Researcher: The target is xanthine phosphoribosyltransferase, with the sequence: MYDKNFVSMDQMPVIVSDLVSDIDEAGISPKVIIAISKGGLIPATMISYYYDCPIVTYDPVEDCFSTNNDISSECIIVDDVIDTGNTVNSVISLLEDEFFFTKEDISRIRVASIFATRNNTIVDFYHDEISYHDSVSFEFKQFI

The starting antibody Fv, its heavy (HC) and light (LC) chains each numbered sequentially, is: VH: QITLKESGPTLVKPTQTLTLTCTFSGFSLSTRGGGVSWIRQPPGKALEWLASILANDNVLYNPSLKSRLTVTKDTSKNQVVLTMTNMDPVDTATYYCARADKGIFDYWGQGTLVTVSS VL: DIQMTQSPSSLSTSVGDRVTITCRASQDIRRFLAWYQQKPGKAPKLLIYDATTLQSGVASRFSGSGSGTDFTFTISSLQPEDVATYFCQQYYARPLTFGQGTKLEIK

The predicted pose of the binder on its target:
Amino acid sequence: MYDKNFVSMDQMPVIVSDLVSDIDEAGISPKVIIAISKGGLIPATMISYYYDCPIVTYDPVEDCFSTNNDISSECIIVDDVIDTGNTVNSVISLLEDEFFFTKEDISRIRVASIFATRNNTIVDFYHDEISYHDSVSFEFKQFI
Amino acid sequence: QITLKESGPTLVKPTQTLTLTCTFSGFSLSTRGGGVSWIRQPPGKALEWLASILANDNVLYNPSLKSRLTVTKDTSKNQVVLTMTNMDPVDTATYYCARADKGIFDYWGQGTLVTVSS
Amino acid sequence: DIQMTQSPSSLSTSVGDRVTITCRASQDIRRFLAWYQQKPGKAPKLLIYDATTLQSGVASRFSGSGSGTDFTFTISSLQPEDVATYFCQQYYARPLTFGQGTKLEIK
């Protein structure tokens, strides 16, 4: 699949500024940012600086958090691209199974990404939509 | 086959500490998502959730009773222990342990009536 | 805390009758409601979860409906063995809370 969507490092501050503006307008003030490793780390770090709150990393291979400290239902889960939402669902399942999150706790969780697939229902805040035909590349990953 | 059974004293004096043991079989607390809860029912009144313990080390307590409750587990014996301090006649109830799955109680012990009186 | 209020508190009907019990939550709990049966001198038994889903091994005459704040439990044709107290339980939020129960008797 040919990649038509490129995100430069110069675009990242603008993209994140728009994301946090949308989050603020929704009346949300996160107590922690949960970054999905690795693609979510850069946008999550920028968001965590904006809110001056902790960041916790989720490792999808090991299915664990970098620390159990600071975990709260007042959180935003961040990834670079969210297609199926399977990784987000894995984070939510871990929170439910090991952090005793109730259905009410889960209802407070918000999800942000730079790109989301069209018609997705899991992402609350995103910069732009993509179709499944689209490829996305990020300058911060160009050492691939 | 999943079973649970409560054991412990049936009569406790006011101010004393109650200790109840739940012995279960057919599932393990060492497996992710496995959990045991304590629930009580005063005579003629609604059930009240007391606490839940899951496979990890964390325990959830009913906030109204948290200062009086301790729940521990012994996974090698398939046991969960409830300790409730400073018992009072209003704590007279049938105490149940139950398997919990995401807040739903699909298997229950028979319950044990604990009477608190002088 | 989410309060669960059942109606009626007791009910006396005949074998073969349709029985309806309601449960009202003090706030929106979506579909996160369970129904239990407790026969005299016995432990509670889970009948229904997710408001409408029948637990494995439970007779098809039992059913549940509703979402949000208003829920209904129905026995389509009452049998003698259905004499029990029935109660609802929410698992949307902590603390987990139960309805006060509906005592069902046969005339």
């Amino acid at each position: 699949m040919y990649d038509k969507n490129f995100v430069s490092m110069d675009q990242m501050p603008v993209i994140v500024s728009d994301l946090v503006s949308d989050i603020d307008e929704a009346g949300i003030s996160p107590k922690v940012i949960i970054a999905i490793s690795k693609g979510g780390l850069i946008p999550a770090t920028m968001i965590s600086y904006y809110y001056d709150c902790p960041i916790v990393t989720y490792d999808p291979v090991e299915d664990c958090f970098s620390t159990n400290n600071d975990i709260s239902s007042e959180c935003i889960i961040v990834d670079d691209v969210i297609d199926t939402g399977n990784t987000v669902n894995s984070v939510i399942s871990l929170l439910e199974d090991e952090f005793f999150f109730t259905k009410e706790d889960i209802s407070r969780i918000r999800v942000a990404s730079i790109f989301a697939t069209r018609n997705n229902t899991i992402v609350d805040f995103y910069h732009d939509e993509i179709s499944y035909h689209d490829s996305v590349s990020f300058e911060f990953k160009q050492f691939i | 086959q999943i079973t649970l059974k409560e054991s412990g004293p049936t009569l406790v004096k006011p101010t004393q500490t109650l200790t109840l043991t739940c012995t279960f079989s057919g599932f393990s607390l060492s497996t992710r998502g496995g959990g045991v809860s304590w629930i009580r029912q005063p005579p003629g009144k609604a059930l009240e959730w007391l606490a839940s313990i899951l496979a990890n080390d964390n325990v959830l307590y009913n906030p109204s009773l948290k200062s009086r409750l301790t729940v521990t587990k012994d996974t090698s014996k398939n046991q969960v222990v409830l300790t409730m301090t400073n018992m009072d006649p209003v704590d007279t109830a049938t105490y149940y342990c139950a398997r919990a799955d995401k807040g739903i109680f699909d298997y229950w012990g028979q319950g044990t009536l604990v009477t608190v009186s002088s | 805390d989410i309060q669960m209020t059942q109606s009626p508190s007791s009910l006396s009907t005949s074998v073969g009758d349709r029985v309806t019990i309601t449960c009202r939550a003090s706030q929106d709990i979506r579909r996160f409601l369970a129904w239990y049966q407790q026969k005299p001198g016995k432990a509670p038994k889970l009948l229904i979860y997710d408001a409408t889903t029948l637990q494995s091994g439970v007779a098809s005459r039992f059913s549940g409906s509703g979402s949000g704040t208003d829920f209904t439990f129905t026995i389509s044709s009452l049998q003698p063995e259905d004499v029990a107290t029935y109660f609802c339980q929410q698992y949307y939020a902590r603390p987990l809370t139960f309805g006060q129960g509906t005592k069902l008797e046969i005339k």

Modeller: Every structure and effect on binding described here comes from computational prediction, not laboratory measurement.

Researcher: As a first step, would LC A93H be a predicted gain or loss for binding?

Modeller: A large loss, so the starting design remains the incumbent. In CDR-L3, LC A93 rests against target E104, whereas the histidine variant cannot be placed reliably on the target. This spot may lack room for a ring.

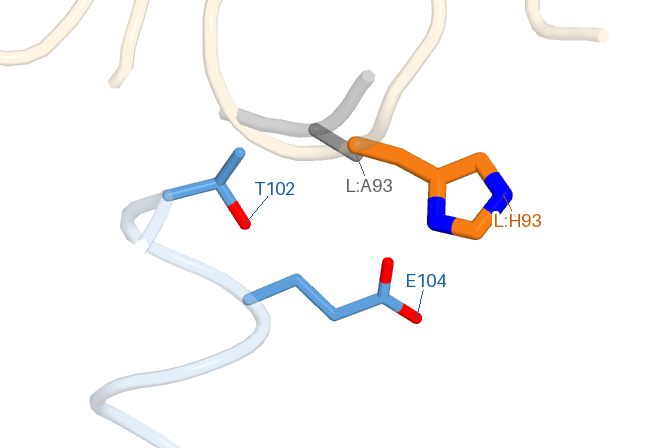
LC A93H near target T102 and E104, with the old side chain gray, the new one orange and target residues blue. Dashes in these pictures mark polar contacts in a single prediction; the text counts only contacts that most of the models share.

Researcher: Is the HC L54W variant predicted to lose affinity?

Modeller: No, predicted affinity is about preserved, and the incumbent stays. Leucine and tryptophan at this CDR-H2 position both lie against target F100, which HC N56 now also touches. The extra bulk apparently adds little.

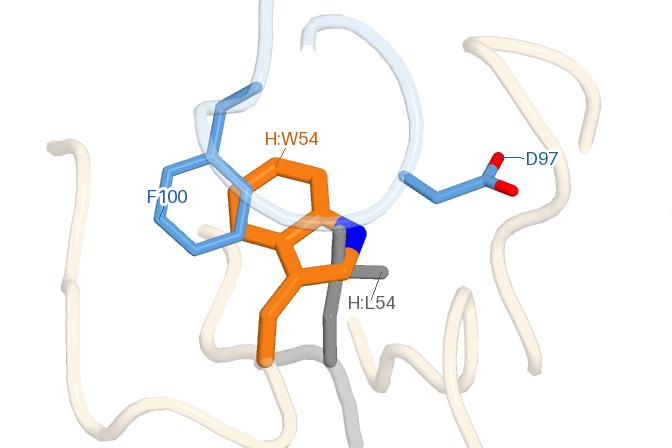
HC L54W near target D97 and F100.

Researcher: What is the net effect on binding of HC G103N/LC Y92W?

Modeller: A large predicted gain, making this the incumbent. In CDR-H3, HC G103 has no stable contact, but asparagine hydrogen-bonds to the backbone of target F100. LC W92 keeps tyrosine's packing against target K103 and E104 and its backbone bond to E104, while trading hydrogen bonds with target K103 and S107 for one with T102.

HC A100 and K102 now meet target F100, and HC L54 reaches target F99, although HC N58 leaves target F100 and HC K102 loses its salt bridge to target E96. A closer fit around this hydrophobic loop may explain the gain, but neither replacement can take the credit alone.

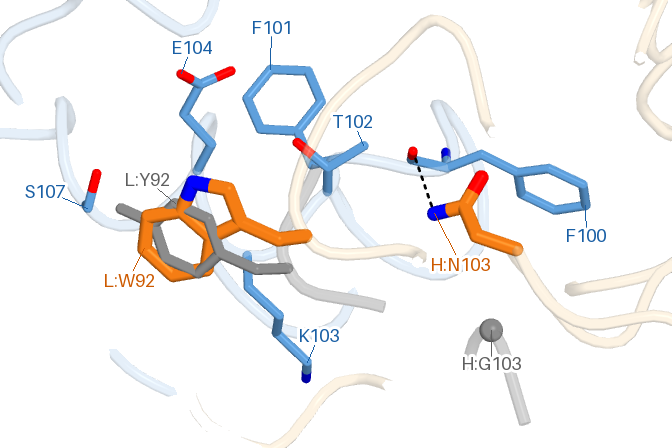
HC G103N/LC Y92W with target F100 through E104 and S107.

Researcher: Does HC G33K/K102V reduce predicted binding?

Modeller: Yes, sharply. In CDR-H1, HC G33 only grazes target D97 and F100, and lysine there presses against D97. HC V102 still touches target E96 but gives up the salt bridge to D97 and the packing on F100. HC N103 also loses its hydrogen bond. The new lysine seemingly cannot substitute for the old one beside this acidic helix.

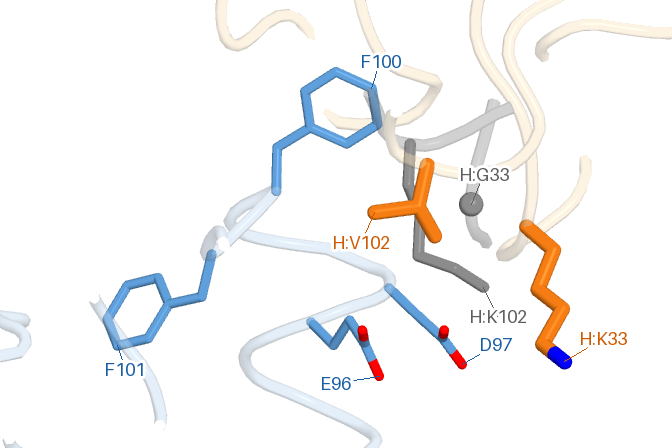
HC G33K/K102V with target E96, D97, F100 and F101.

Researcher: How does LC Y91F/R94Q fare compared with the incumbent?

Modeller: It is predicted to fare far worse, with no dependable pose. LC Y91 scarcely contacts the target, but LC R94 hydrogen-bonds to the backbone of target F100, lies against T102 and forms a salt bridge with D105. Neutral glutamine cannot supply that charge pair, a plausible cause, though the replacements come together.

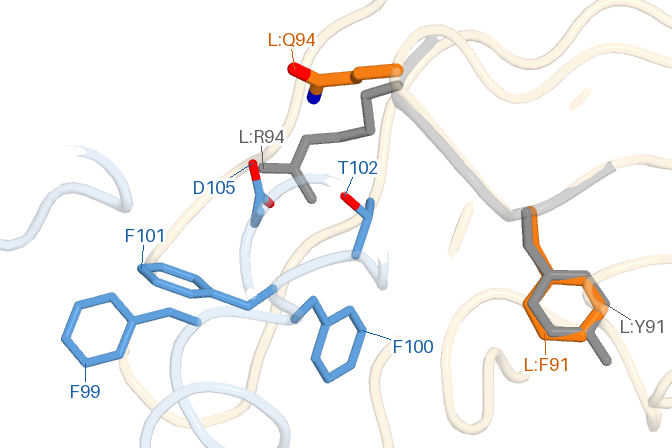
LC Y91F/R94Q laid onto the earlier design's pose, with target F99 through T102 and D105.

Researcher: Would HC K102Y/LC W92N be a gain or a loss?

Modeller: A large predicted loss. Tyrosine removes the charge that pairs with target D97, and asparagine removes the ring covering target K103 and E104. Either could matter, and the modelled placement is too uncertain to show new contacts.

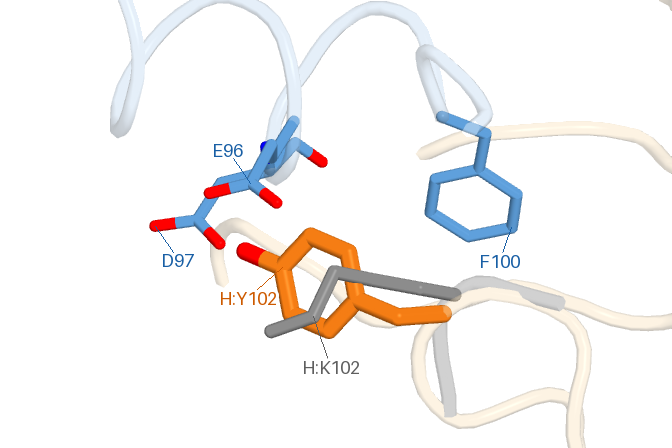
HC K102Y laid onto the earlier design's pose, with target E96, D97 and F100.

Researcher: Does the LC Y91Q/R94L variant lose affinity?

Modeller: Yes, predicted affinity falls, and the antibody sits differently. LC L94 abandons arginine's partners, lying against target P13 and V14 with a backbone bond to D10, while LC Q91 brushes target V14. This suggests that the arginine helps hold the incumbent's pose.

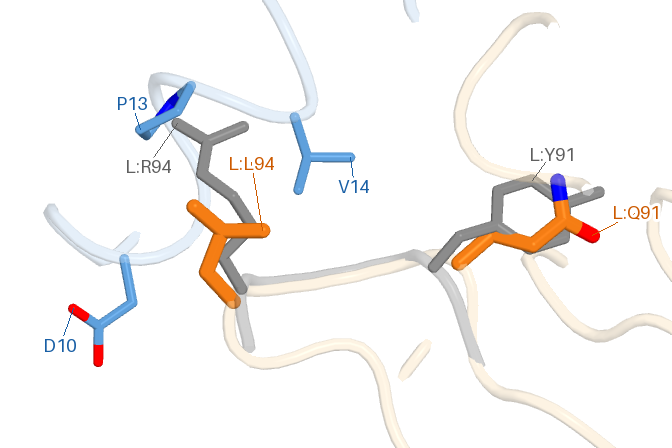
LC Y91Q/R94L with target D10, P13 and V14, the old binder laid onto the new pose.

Researcher: What is the net effect of giving the incumbent HC N58D?

Modeller: A net loss in predicted binding. In CDR-H2, HC N58 only skims target F99, and aspartate makes no lasting contact. Target F100 also loses its packing with HC K102 and its hydrogen bond with HC N103. Added negative charge may be unwelcome near this acidic surface.

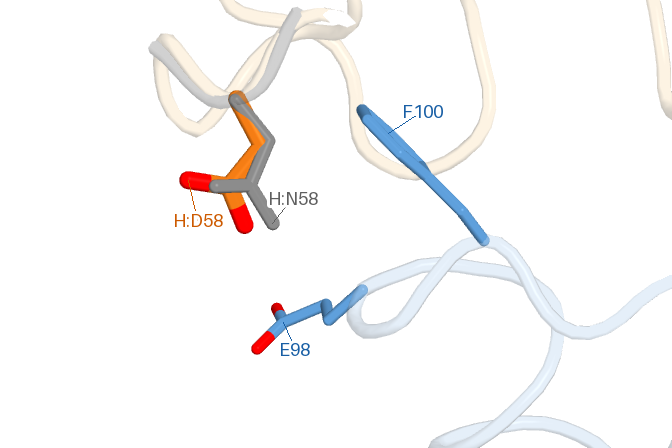
HC N58D with target E98 and F100, the old binder laid onto the new pose.

Researcher: Does LC W92D reduce binding?

Modeller: Yes, it reduces predicted binding. The backbone of LC D92 still bonds to target T102 and E104, but the ring's packing disappears and the carboxylate sits near target E104. Repulsion and lost packing probably outweigh the new contacts between LC R30 and target K103.

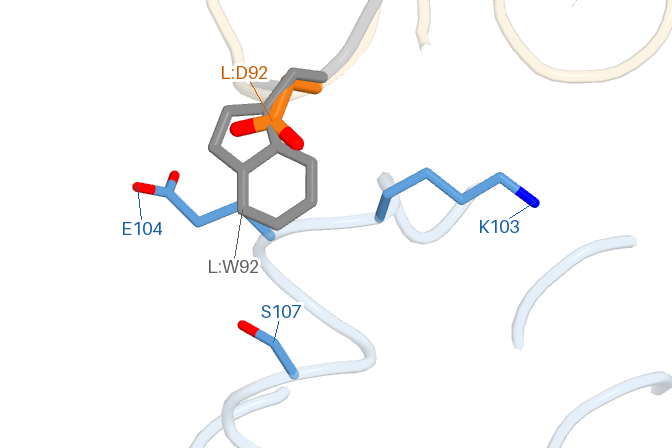
LC W92D with target K103, E104 and S107.

Researcher: Briefly, how does LC W92Y/R94K fare against the incumbent?

Modeller: Far worse in the prediction, which finds no convincing pose. Tyrosine already fits against target K103 and E104 in the starting design, so suspicion falls on lysine. It keeps the charge but lacks arginine's branched tip, which may be needed to engage target F100 and D105 together.

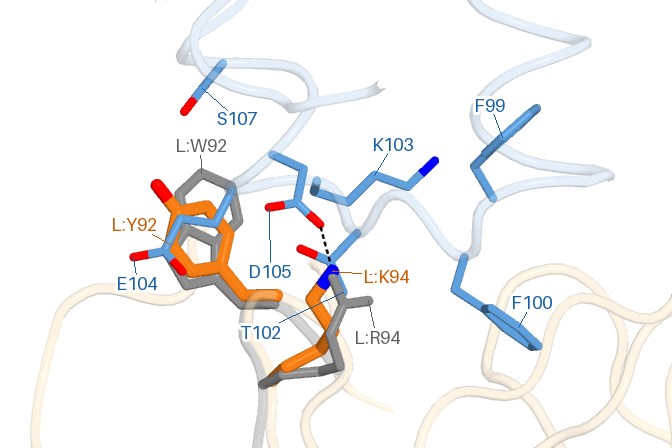
LC W92Y/R94K with target F99, F100, T102 through D105 and S107.

Researcher: Would HC K102P/N103R be a gain or a loss for binding?

Modeller: A large predicted loss, with the placement unresolved. Proline cannot form lysine's salt bridge to target D97 and restricts the backbone of CDR-H3. Arginine may be too long to reproduce asparagine's bond to target F100.

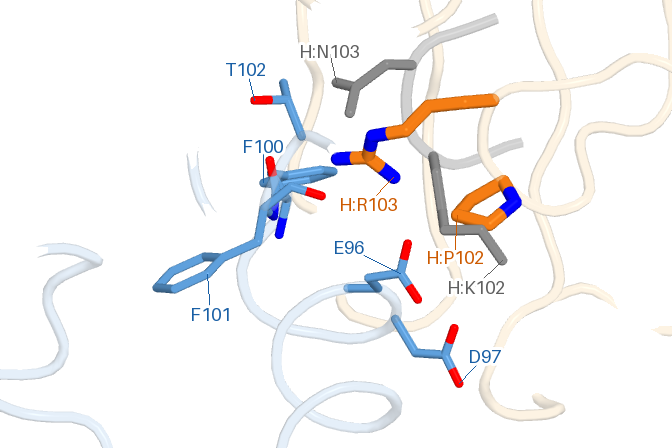
HC K102P/N103R with target E96, D97 and F100 through T102.

Researcher: Does the LC F32E variant lose affinity?

Modeller: No, it gains predicted affinity and becomes the incumbent. Phenylalanine and glutamate at this CDR-L1 position both lie against target K103. Glutamate plausibly complements that lysine's charge, though no salt bridge appears. Elsewhere, HC R32 picks up target E98, and HC K102 lets go of target E96.

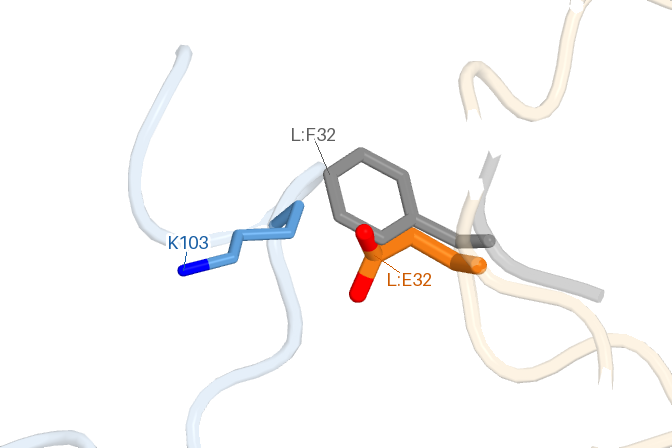
LC F32E beside target K103.

Researcher: What is the net effect of LC W92Y/R94L on this incumbent?

Modeller: A large net loss in predicted binding, in a different pose. Both positions leave the target stretch from F100 to D105. LC Y92 touches and hydrogen-bonds to target Q11, while LC L94 again meets target D10, P13 and V14. Both relocated variants carry this leucine, which again points toward arginine as an anchor.

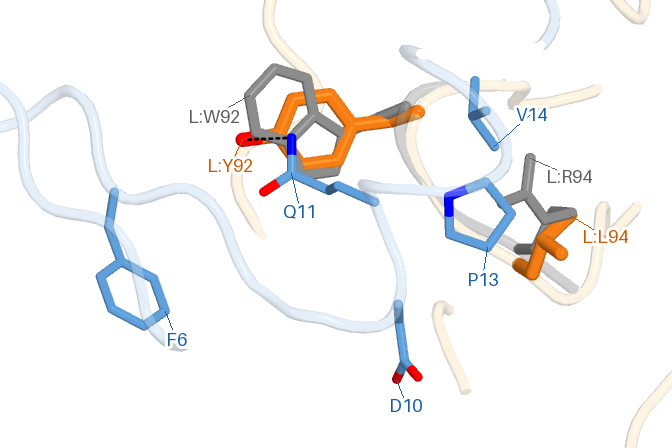
LC W92Y/R94L with target F6, D10, Q11, P13 and V14, the old binder laid onto the new pose.

Researcher: Does HC G33Q/A100T reduce modelled binding?

Modeller: Yes, greatly. HC G33 lightly touches target D97, E98 and F100, while glutamine finds no steady partner. In CDR-H3, HC T100 meets target F100 just as alanine does. These contacts do not explain so large a drop, though crowding is possible.

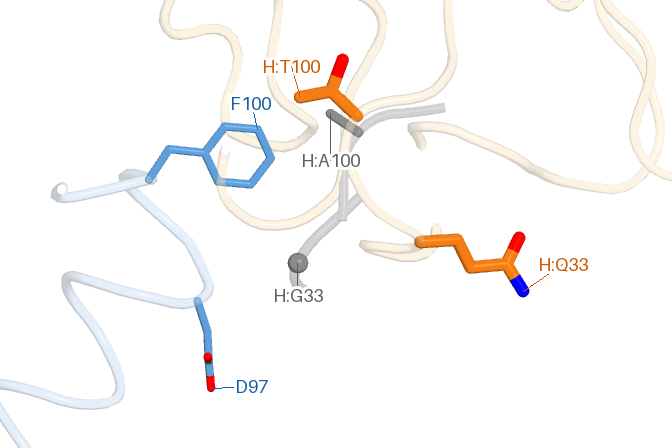
HC G33Q/A100T with target D97 and F100.

Researcher: How does HC K102D/N103W fare compared with the incumbent?

Modeller: It is predicted to fare much worse, and no trustworthy pose emerges. Aspartate puts a negative charge where lysine pairs with target D97, and tryptophan puts a bulky ring where a small amide bonds to target F100. Repulsion and crowding could both contribute.

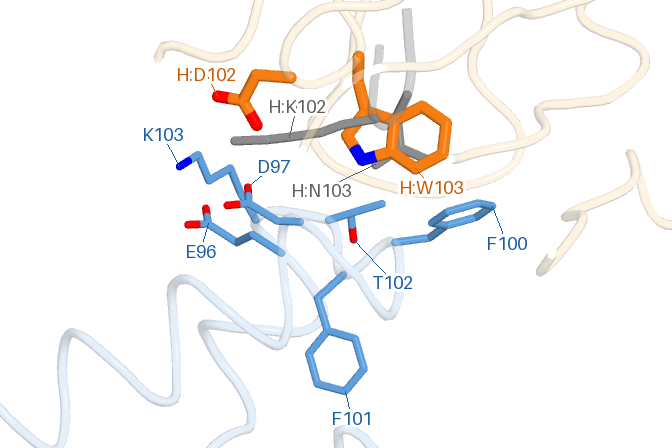
HC K102D/N103W with target E96, D97 and F100 through K103.

Researcher: Would HC L54I/LC R94P be a gain or a loss?

Modeller: A large predicted loss, without a settled pose. Isoleucine keeps the hydrophobic character that HC L54 offers target F99 and F100. Proline removes arginine's pairing with target D105 and constrains CDR-L3, making it the likelier cause, although this step does not separate them.

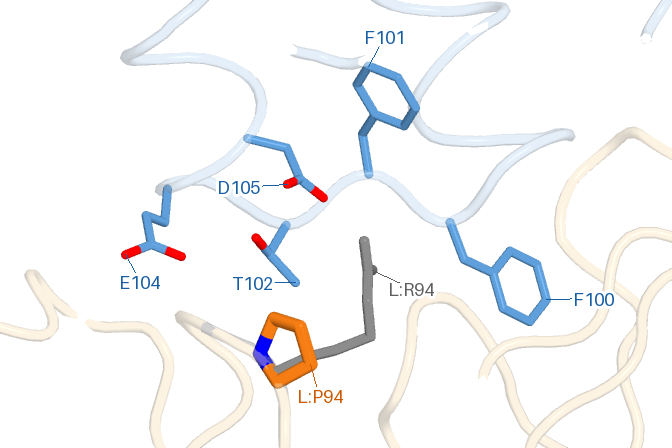
LC R94P laid onto the earlier design's pose, with target F100 through T102, E104 and D105.

Researcher: Does the HC L54V/LC W92Y variant lose affinity?

Modeller: No, it gains predicted affinity and becomes the incumbent. HC V54 keeps target F100 and exchanges F99 for E98, while LC Y92 retains tryptophan's contacts. HC G33 gains a backbone bond to target D97, HC S52 meets target F100 and HC K102 regains target E96, though HC R32 releases target E98. The smaller side chains may let the heavy chain settle closer, but their shares are unknown.

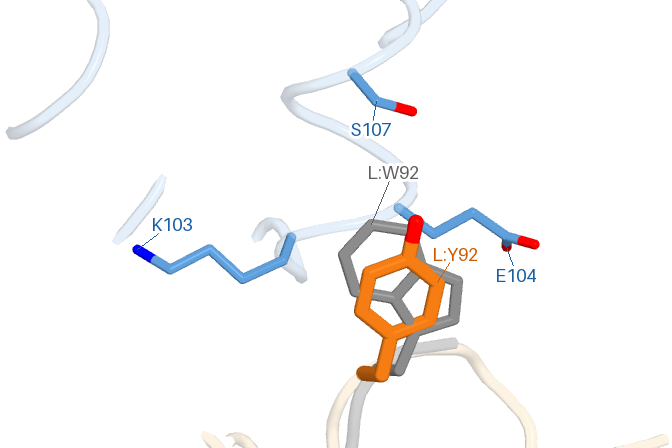
LC W92Y with target K103, E104 and S107.

Researcher: Which design is best overall?

Modeller: This incumbent, which is predicted to bind far better than the start. It carries HC L54V/G103N and LC F32E, with LC position 92 back at tyrosine. Its sequence is: VH: QITLKESGPTLVKPTQTLTLTCTFSGFSLSTRGGGVSWIRQPPGKALEWLASIVANDNVLYNPSLKSRLTVTKDTSKNQVVLTMTNMDPVDTATYYCARADKNIFDYWGQGTLVTVSS VL: DIQMTQSPSSLSTSVGDRVTITCRASQDIRRELAWYQQKPGKAPKLLIYDATTLQSGVASRFSGSGSGTDFTFTISSLQPEDVATYFCQQYYARPLTFGQGTKLEIK

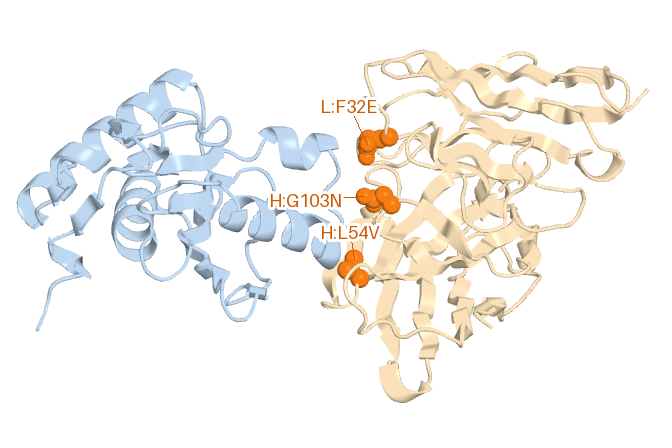
The whole final complex, with the target pale blue, the binder pale orange and side chains that differ from the start as orange spheres.

Researcher: What does this target want from a binder?

Modeller: The predictions favor surrounding target F100 while matching the charges on either side. HC S52, V54, L60 and A100 pack around that phenylalanine, and HC N103 and LC R94 hydrogen-bond to its backbone. A compact hydrophobic residue suffices at HC 54, and a small amide suits HC 103.

Positive side chains meet the acids: HC R32 pairs with target D63 and D97, HC K102 with target D97, and LC R94 with target D105. Beside target K103, the predictions favor glutamate at LC 32 and an aromatic ring at LC 92.

They disfavor aspartate at HC 58 or LC 92, and histidine in place of the small LC A93. Every variant replacing LC R94, HC K102 or HC N103, or enlarging HC G33, also loses predicted binding. Those changes always come in pairs, so keeping each of these residues is an inference, best supported for LC R94.